Student: Which surface of the target does this nanobody cover?

Tutor: A largely helical surface of the conjugal transfer protein TrbA from Bacteroidota, mixing acidic side chains with hydrophobic patches. All structures and outcomes here are computed predictions, without experimental confirmation.

Student: Here are the sequences, numbered sequentially along each chain rather than by an antibody scheme.

Target: MAKIKGEKQYQLLLKKVEELMEIVNENTSENDPDFIELDVLADLVEEYETEHYPIAVPSLTEVLKLRMLELNLTQKTLAEMLGISASRVSEYLTGKSEPTLQVARKIHQKLNIDANVILGAV

Starting binder: QVQLVESGGGMVQPGGSLRLSCAASGFALRFYYMSWVRRAPGKGPEWVSTIYRLSGRTNYADSVKGRFTISRDNAKNTLYLQMNSLKPEDTALYYCAAEGYSGGEVHWGQGTQVTVSS

Co-folded model of the target and the binder:
Amino acid sequence: MAKIKGEKQYQLLLKKVEELMEIVNENTSENDPDFIELDVLADLVEEYETEHYPIAVPSLTEVLKLRMLELNLTQKTLAEMLGISASRVSEYLTGKSEPTLQVARKIHQKLNIDANVILGAV
Amino acid sequence: QVQLVESGGGMVQPGGSLRLSCAASGFALRFYYMSWVRRAPGKGPEWVSTIYRLSGRTNYADSVKGRFTISRDNAKNTLYLQMNSLKPEDTALYYCAAEGYSGGEVHWGQGTQVTVSS
């Protein structure tokens, strides 16, 4: 059975999987050519991801989004809570920038997010 | 649009059971890594379980192994968490989460409350 051989091949196939995932939904027939193609490609991608990108604890970016939902925060009110600019919050939420240690401590203290999640530790 | 709606939470005594459901719409759940994540009062989010999209492999946090079972029904586009032998420390808001690929955007439901107390 063919396997994805490297990161470049993975990224190319992942792009195709992403496109198919937007087309295929809960109402798409298992006999639909797009469904069948997605089924095959997603299996290849999953085998590569299992080896190179194991599913683990959610990232800080995703946990921040969850806490904003739970606390009914906007980016503006989160920025006020953390004592930083709204543009800095936007960078953290998109993964464009990592927080400094000082900001990481505020995230832990004010949002009750475990230090392990903030530091990306097991 | 992509939507996840959890249900099945409630109050239960220690040793009891509950089954949580997560109804998905706007995407075919079978092609996603589906997870349960919980947040207890005063604590941060804790990963509970994941079911892999096509392989159907399942993984569990040590704290729930042997007591909880993740499953899905692709025909109903619904994810489940069967919770047995519940303990007070299982009290939490339980979220389902969908991730199409590793490192991609995670879609969250609104959560369903589970309370285990005498």

The reference is the best design so far, initially this one. The first mutant changes glycine 26 to proline, phenylalanine 31 to arginine and tyrosine 32 to valine in CDR1. On the target, Gly26's backbone hydrogen-bonds to Glu26, Phe31 rests against Val24, Phe35, Leu38 and Asp39, and Tyr32 touches Met21. Is it predicted to bind more strongly?

Tutor: No, weaker. The pose shifts, Arg31 pairs with target Glu22, and Pro26 and Val32 make no lasting contact. Lost hydrophobic packing may contribute, but no single mutation can be blamed.

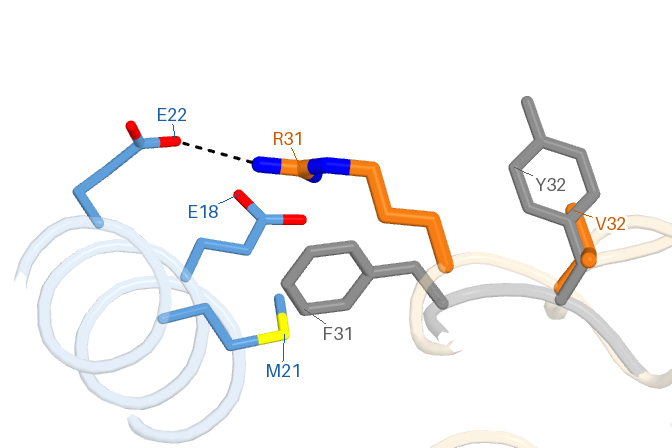
Phenylalanine 31 to arginine and tyrosine 32 to valine, with old side chains (gray) overlaid on the new (orange) near target Glu18, Met21 and Glu22 (blue). The close-ups each come from a single predicted structure, whose polar contacts are dashed; some don't hold up in repeat predictions, and the text doesn't count them.

Student: Does tyrosine 32 to tryptophan, against target Met21, lose affinity?

Tutor: No, predicted affinity is preserved, and the reference stays. Trp32 also lies against Met21, suggesting that either aromatic ring serves.

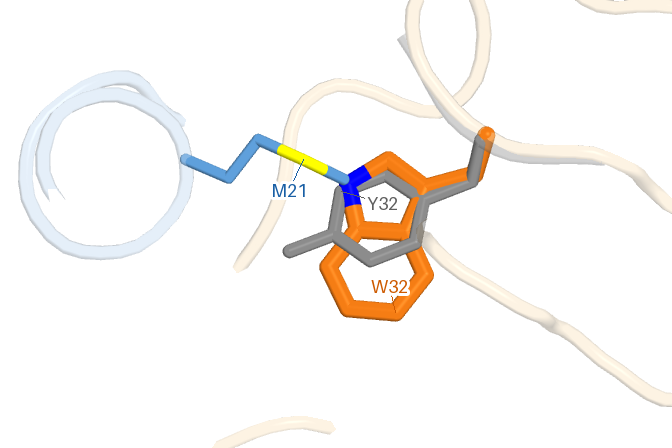
Tyrosine 32 to tryptophan, beside target Met21.

Student: Ser102 in CDR3 hydrogen-bonds with target Glu49 and Tyr53. What's the effect of serine 102 to threonine?

Tutor: Neutral, as modelled, so serine stays. Thr102 only grazes those residues, while binder Tyr52 gains target Ile55. The serine's bonds seem dispensable.

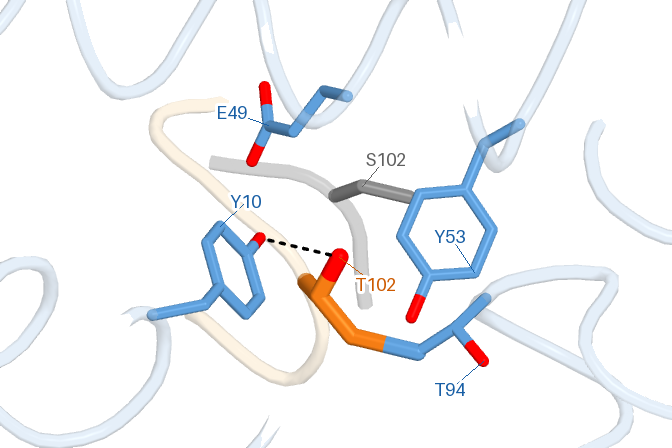
Serine 102 to threonine, overlaid on the new pose near target Glu49 and Tyr53.

Student: Arg53 in CDR2 forms salt bridges with target Glu46 and Glu49 and bonds to Ala42's backbone. Does arginine 53 to lysine strengthen the hold?

Tutor: No, predicted binding stays roughly where it is, and arginine remains. Lys53 keeps only packing against Glu46, though its charge may still suit these acidic surroundings.

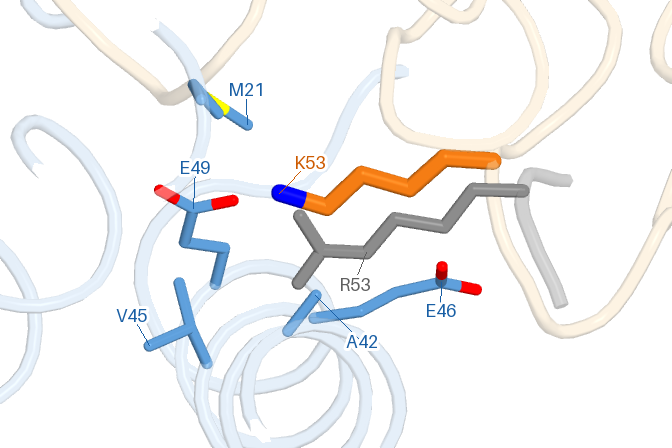
Arginine 53 to lysine, near target Ala42, Glu46 and Glu49.

Student: Ser55 in CDR2 hydrogen-bonds to target Glu46. Is the serine 55 to asparagine mutant a stronger binder than the reference?

Tutor: Yes, stronger in the prediction, and it becomes the reference. Asn55 has no stable contact itself, but binder Arg53 switches its salt bridges from target Glu46 and Glu49 to Asp39 and Asp43. The benefit is probably indirect.

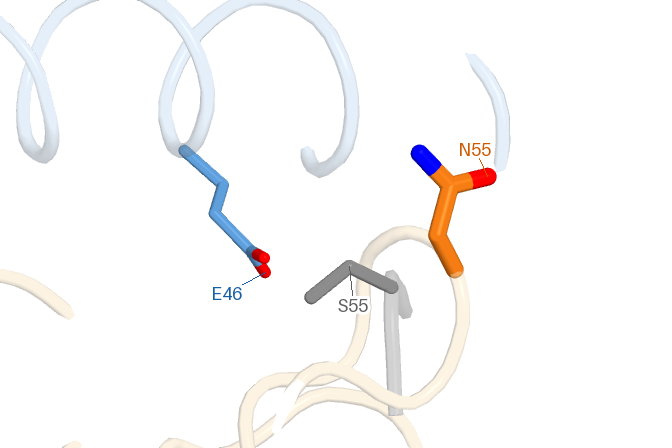
Serine 55 to asparagine, near target Glu46.

Student: Glu99 in CDR3 just brushes target Ile55. Does glutamate 99 to leucine cost affinity?

Tutor: No, it gains predicted affinity and is carried forward. Leu99 settles against target Val57 and Pro58, and binder Trp47 also reaches Val57. This nonpolar loop presumably prefers leucine to a charged group, which is costly to strip of water.

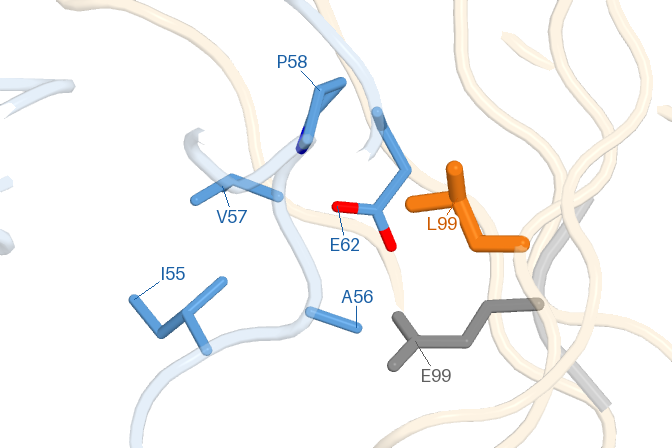
Glutamate 99 to leucine, near target Ile55, Val57 and Pro58.

Student: What's the effect of phenylalanine 31 to isoleucine, where the ring meets target Val24, Phe35, Leu38 and Asp39?

Tutor: Strongly negative, as computed. Ile31 keeps only Leu38 from that group and adds target Met21. A smaller, branched side chain apparently cannot cover the patch as the flat ring does.

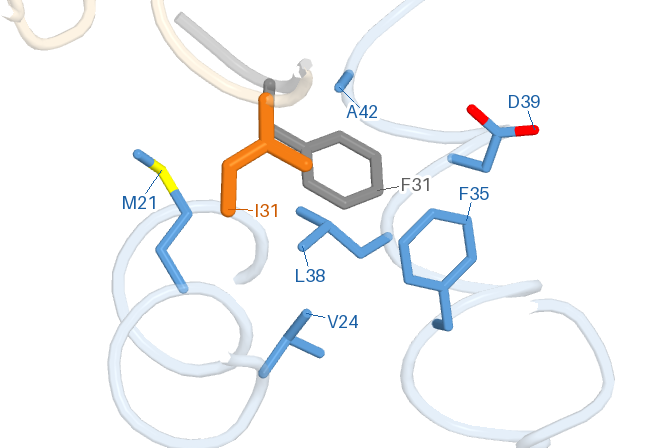
Phenylalanine 31 to isoleucine, among target Met21, Val24, Phe35 and Leu38.

Student: Arg53 now pairs with target Asp39 and Asp43. Does arginine 53 to leucine tighten the grip?

Tutor: No, predicted binding gets much weaker. The mutant cannot be placed reliably, so its contacts are unknown. Removing a positive charge beside the aspartates is a plausible cause.

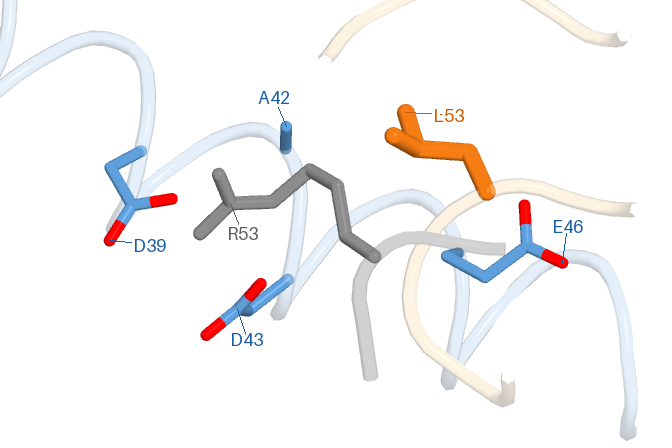
Arginine 53 to leucine, near target Asp39, Asp43 and Glu46.

Student: Tyr52 in CDR2 lies against target Glu46 and Ala56, hydrogen-bonding to the latter's backbone. Does tyrosine 52 to lysine make a stronger binder?

Tutor: No, it is predicted to be weaker. Lys52 merely skims target Glu46, Thr50 and Ile55. A complementary charge seems a poor substitute for the ring and its hydroxyl.

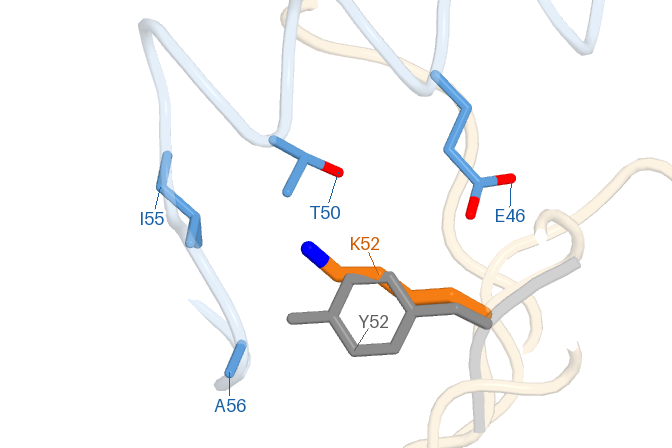
Tyrosine 52 to lysine, near target Glu46, Thr50, Ile55 and Ala56.

Student: Does arginine 53 to phenylalanine, at the salt bridges to target Asp39 and Asp43, lose affinity?

Tutor: Yes, much of the predicted affinity is lost, and no trustworthy pose emerges. With leucine also failing and lysine tolerated in an earlier reference, charge probably matters more than bulk.

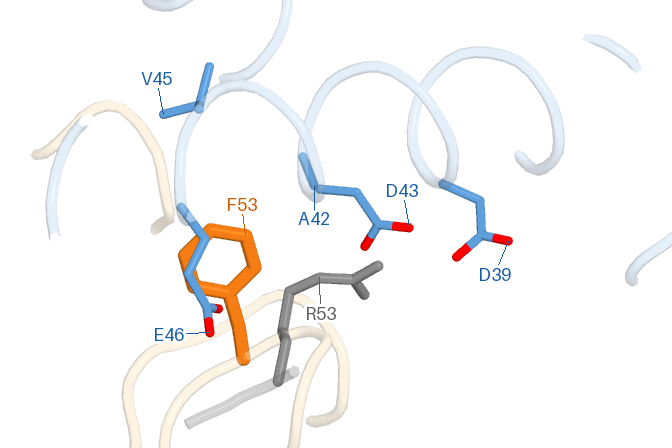
Arginine 53 to phenylalanine, laid onto the earlier pose near target Asp39 and Asp43.

Student: In CDR3, Ser102's backbone bonds to target Glu49, while Gly103 and Glu105 lack steady partners. What's the combined effect of serine 102 to threonine, glycine 103 to serine and glutamate 105 to serine?

Tutor: Positive in the prediction, and all three enter the reference. Thr102 meets target Leu14 and bonds to Glu18, Ser103 bonds to target Thr61, and Ser105 grazes target Glu62. Binder Gly104 adds backbone bonds to Thr61, Glu62 and Lys65. The loop seems better seated, but the credit cannot be divided; Thr102 alone is neutral in the starting design.

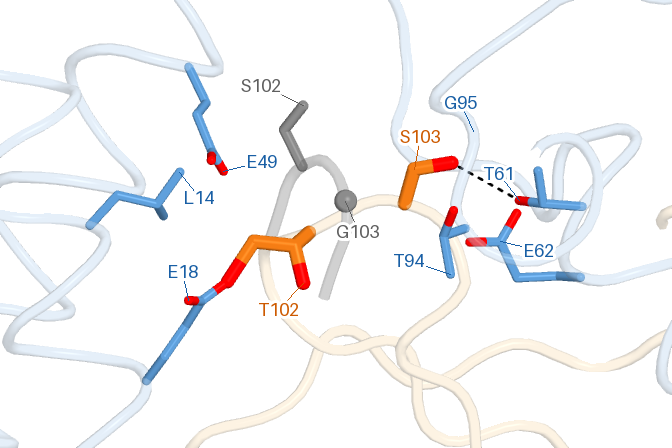
Serine 102 to threonine and glycine 103 to serine, near target Leu14, Glu18, Glu49 and Thr61.

Student: Ala28 in CDR1 touches target Asn25. Does alanine 28 to histidine strengthen the hold?

Tutor: No, modelled binding hardly moves, so alanine stays. His28 also reaches target Glu26 and Phe35, and the contacts don't explain why that brings no gain.

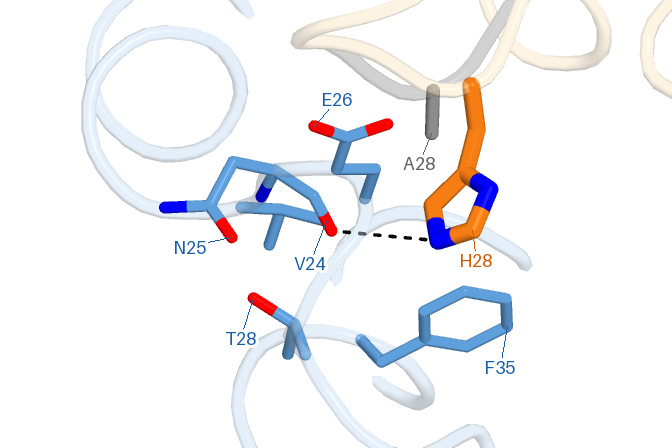
Alanine 28 to histidine, near target Asn25, Glu26 and Phe35.

Student: With tyrosine 32 to arginine, replacing the ring on target Met21, is the binder stronger?

Tutor: No, weaker by prediction. Arg32 still touches Met21, but CDR3 loses contacts with target Glu18 and Thr61. An aromatic residue here may help support that loop, consistent with tryptophan being tolerated.

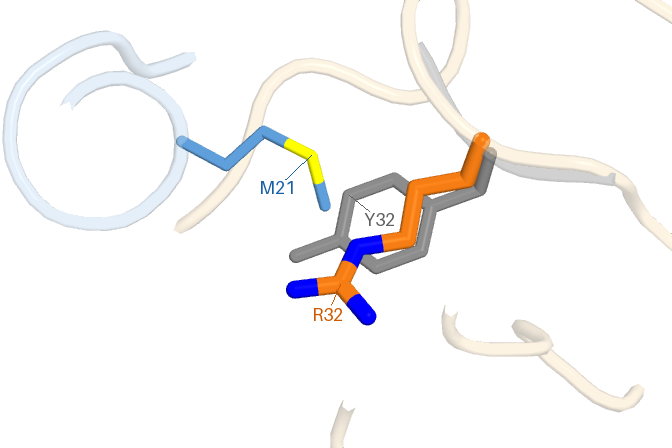
Tyrosine 32 to arginine, beside target Met21.

Student: Ser35 in CDR1 sits against target Pro58. Does serine 35 to valine lose affinity?

Tutor: No, it gains predicted affinity and becomes the reference. Val35 touches the same proline, so no new partner explains the gain. A small nonpolar side chain may simply match that ring better.

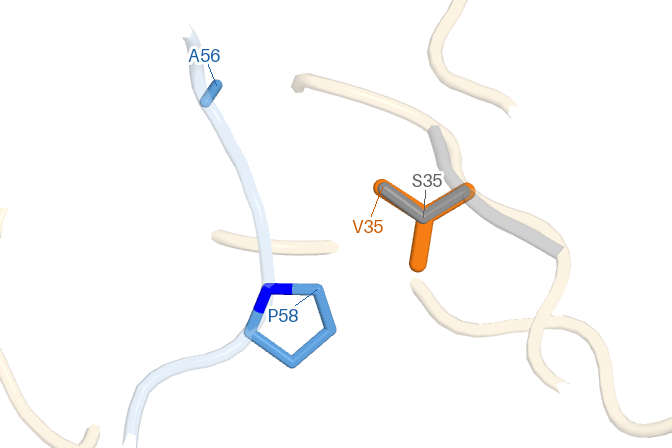
Serine 35 to valine, near target Ala56 and Pro58.

Student: What's the effect of valine 35 to isoleucine, at that same Pro58 contact?

Tutor: Strongly negative, as modelled. Ile35 keeps the contact, but binder Val37 and Leu99 both lose Pro58, and Leu99 also loses target Val57. The extra carbon probably crowds a snug cluster.

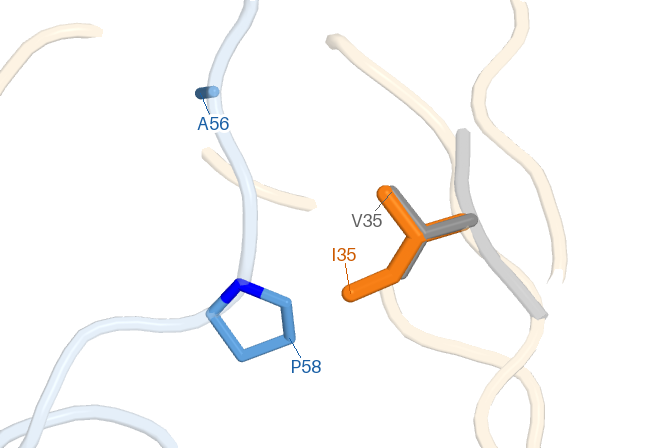
Valine 35 to isoleucine, near target Ala56 and Pro58.

Student: On the target, Phe27's backbone bonds to Glu26, Tyr33 touches Glu46 and Ala56 and bonds to Glu49, and Thr102 touches Glu18. Do phenylalanine 27 to threonine, tyrosine 33 to histidine and threonine 102 to histidine, spanning CDR1 and CDR3, strengthen binding?

Tutor: No, predicted binding gets far weaker. Thr27 still has a backbone bond to Glu26, His33 touches target Ile55 instead, and His102 moves to target Glu49 and Tyr53. Binder Arg30 loses target Glu30 and Phe35. Losing Tyr33's contacts could matter, but the mutations are not separated.

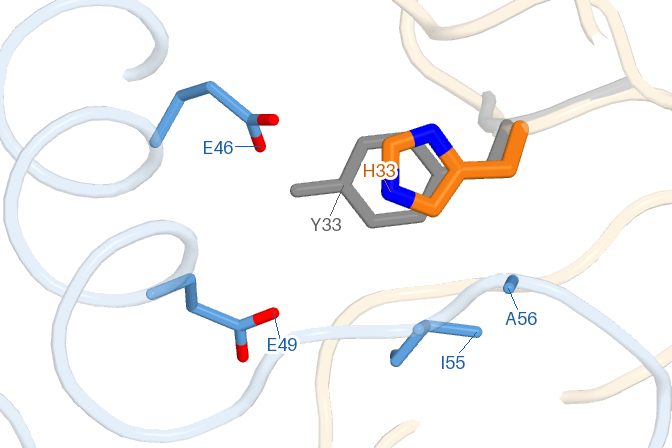
Tyrosine 33 to histidine, near target Glu46, Glu49, Ile55 and Ala56.

Student: Val106 in CDR3 leans on target Glu62. Is the valine 106 to lysine mutant stronger?

Tutor: No, much weaker in the prediction. Lys106 touches Glu62 without forming a salt bridge, and binder Ser103 and Gly104 lose their bonds to target Thr61 and Glu62. Compact valine may help hold the loop in shape.

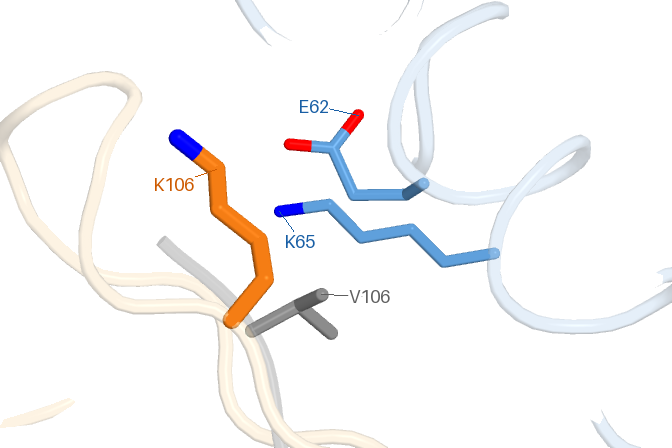
Valine 106 to lysine, near target Glu62 and Lys65.

Student: Does leucine 99 to phenylalanine, at the contact with target Val57 and Pro58, lose affinity?

Tutor: Yes, predicted affinity falls sharply. Phe99 keeps Pro58 but trades Val57 for target Glu62, while binder Trp47, Thr50 and Trp108 lose contacts along that target loop. The ring is probably too bulky.

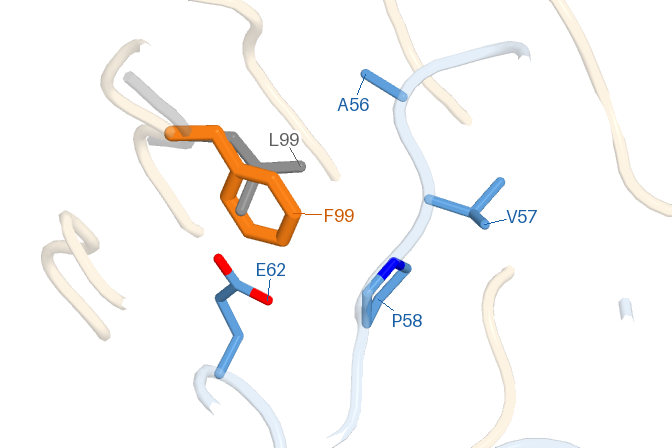
Leucine 99 to phenylalanine, near target Val57, Pro58 and Glu62.

Student: What's the effect of phenylalanine 31 to tyrosine, on the patch formed by target Val24, Phe35, Leu38 and Asp39?

Tutor: Strongly negative, as computed. Tyr31 lies against target Met21, Leu38 and Ala42, and binder Arg30 loses target Glu30 and Phe35. This mostly nonpolar site seems unable to accommodate the added hydroxyl.

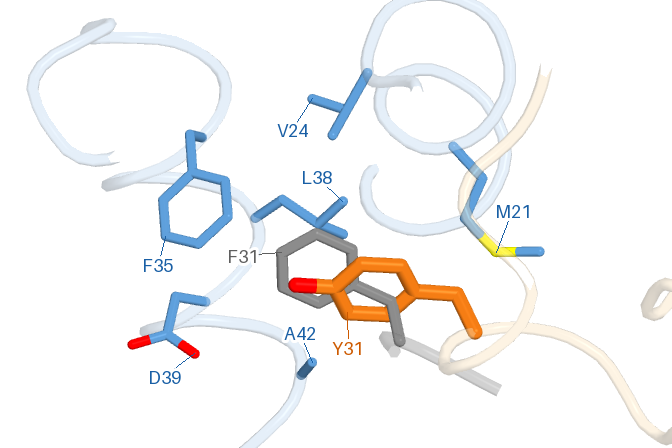
Phenylalanine 31 to tyrosine, among target Met21, Phe35, Leu38 and Ala42.

Student: Which design comes out best overall?

Tutor: The one combining serine 35 to valine, serine 55 to asparagine, glutamate 99 to leucine, serine 102 to threonine, glycine 103 to serine and glutamate 105 to serine. It is predicted to bind far better than the starting design, with a confidently modelled interface.

Its sequence: QVQLVESGGGMVQPGGSLRLSCAASGFALRFYYMVWVRRAPGKGPEWVSTIYRLNGRTNYADSVKGRFTISRDNAKNTLYLQMNSLKPEDTALYYCAALGYTSGSVHWGQGTQVTVSS

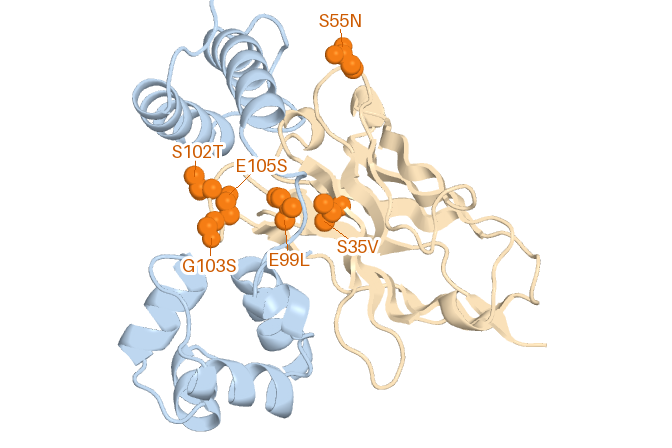
The final complex, with the target pale blue, the binder pale orange and side chains that differ from the start as orange spheres.

Student: So what does this target want from a binder?

Tutor: The predictions favor closely fitted hydrophobic packing in two places. The target patch around Val24, Phe35 and Leu38 prefers phenylalanine at binder position 31 over isoleucine or tyrosine. Target Val57 and Pro58 prefer binder Val35 and Leu99, flanked by framework Val37, Trp47 and Trp108; the larger Ile35 and Phe99 are best avoided.

Along the acidic helix, they favor a positive side chain at binder position 53, with Tyr52 and Asn55 nearby. Elsewhere on the binder, they favor an aromatic residue at 32, valine at 106, and Thr102, Ser103 and Ser105 as a set, with CDR3 hydrogen-bonding around target Thr61 and Glu62. Acidic as the target is, they argue against trading the packing residues at 32, 52 or 106 for positive charges.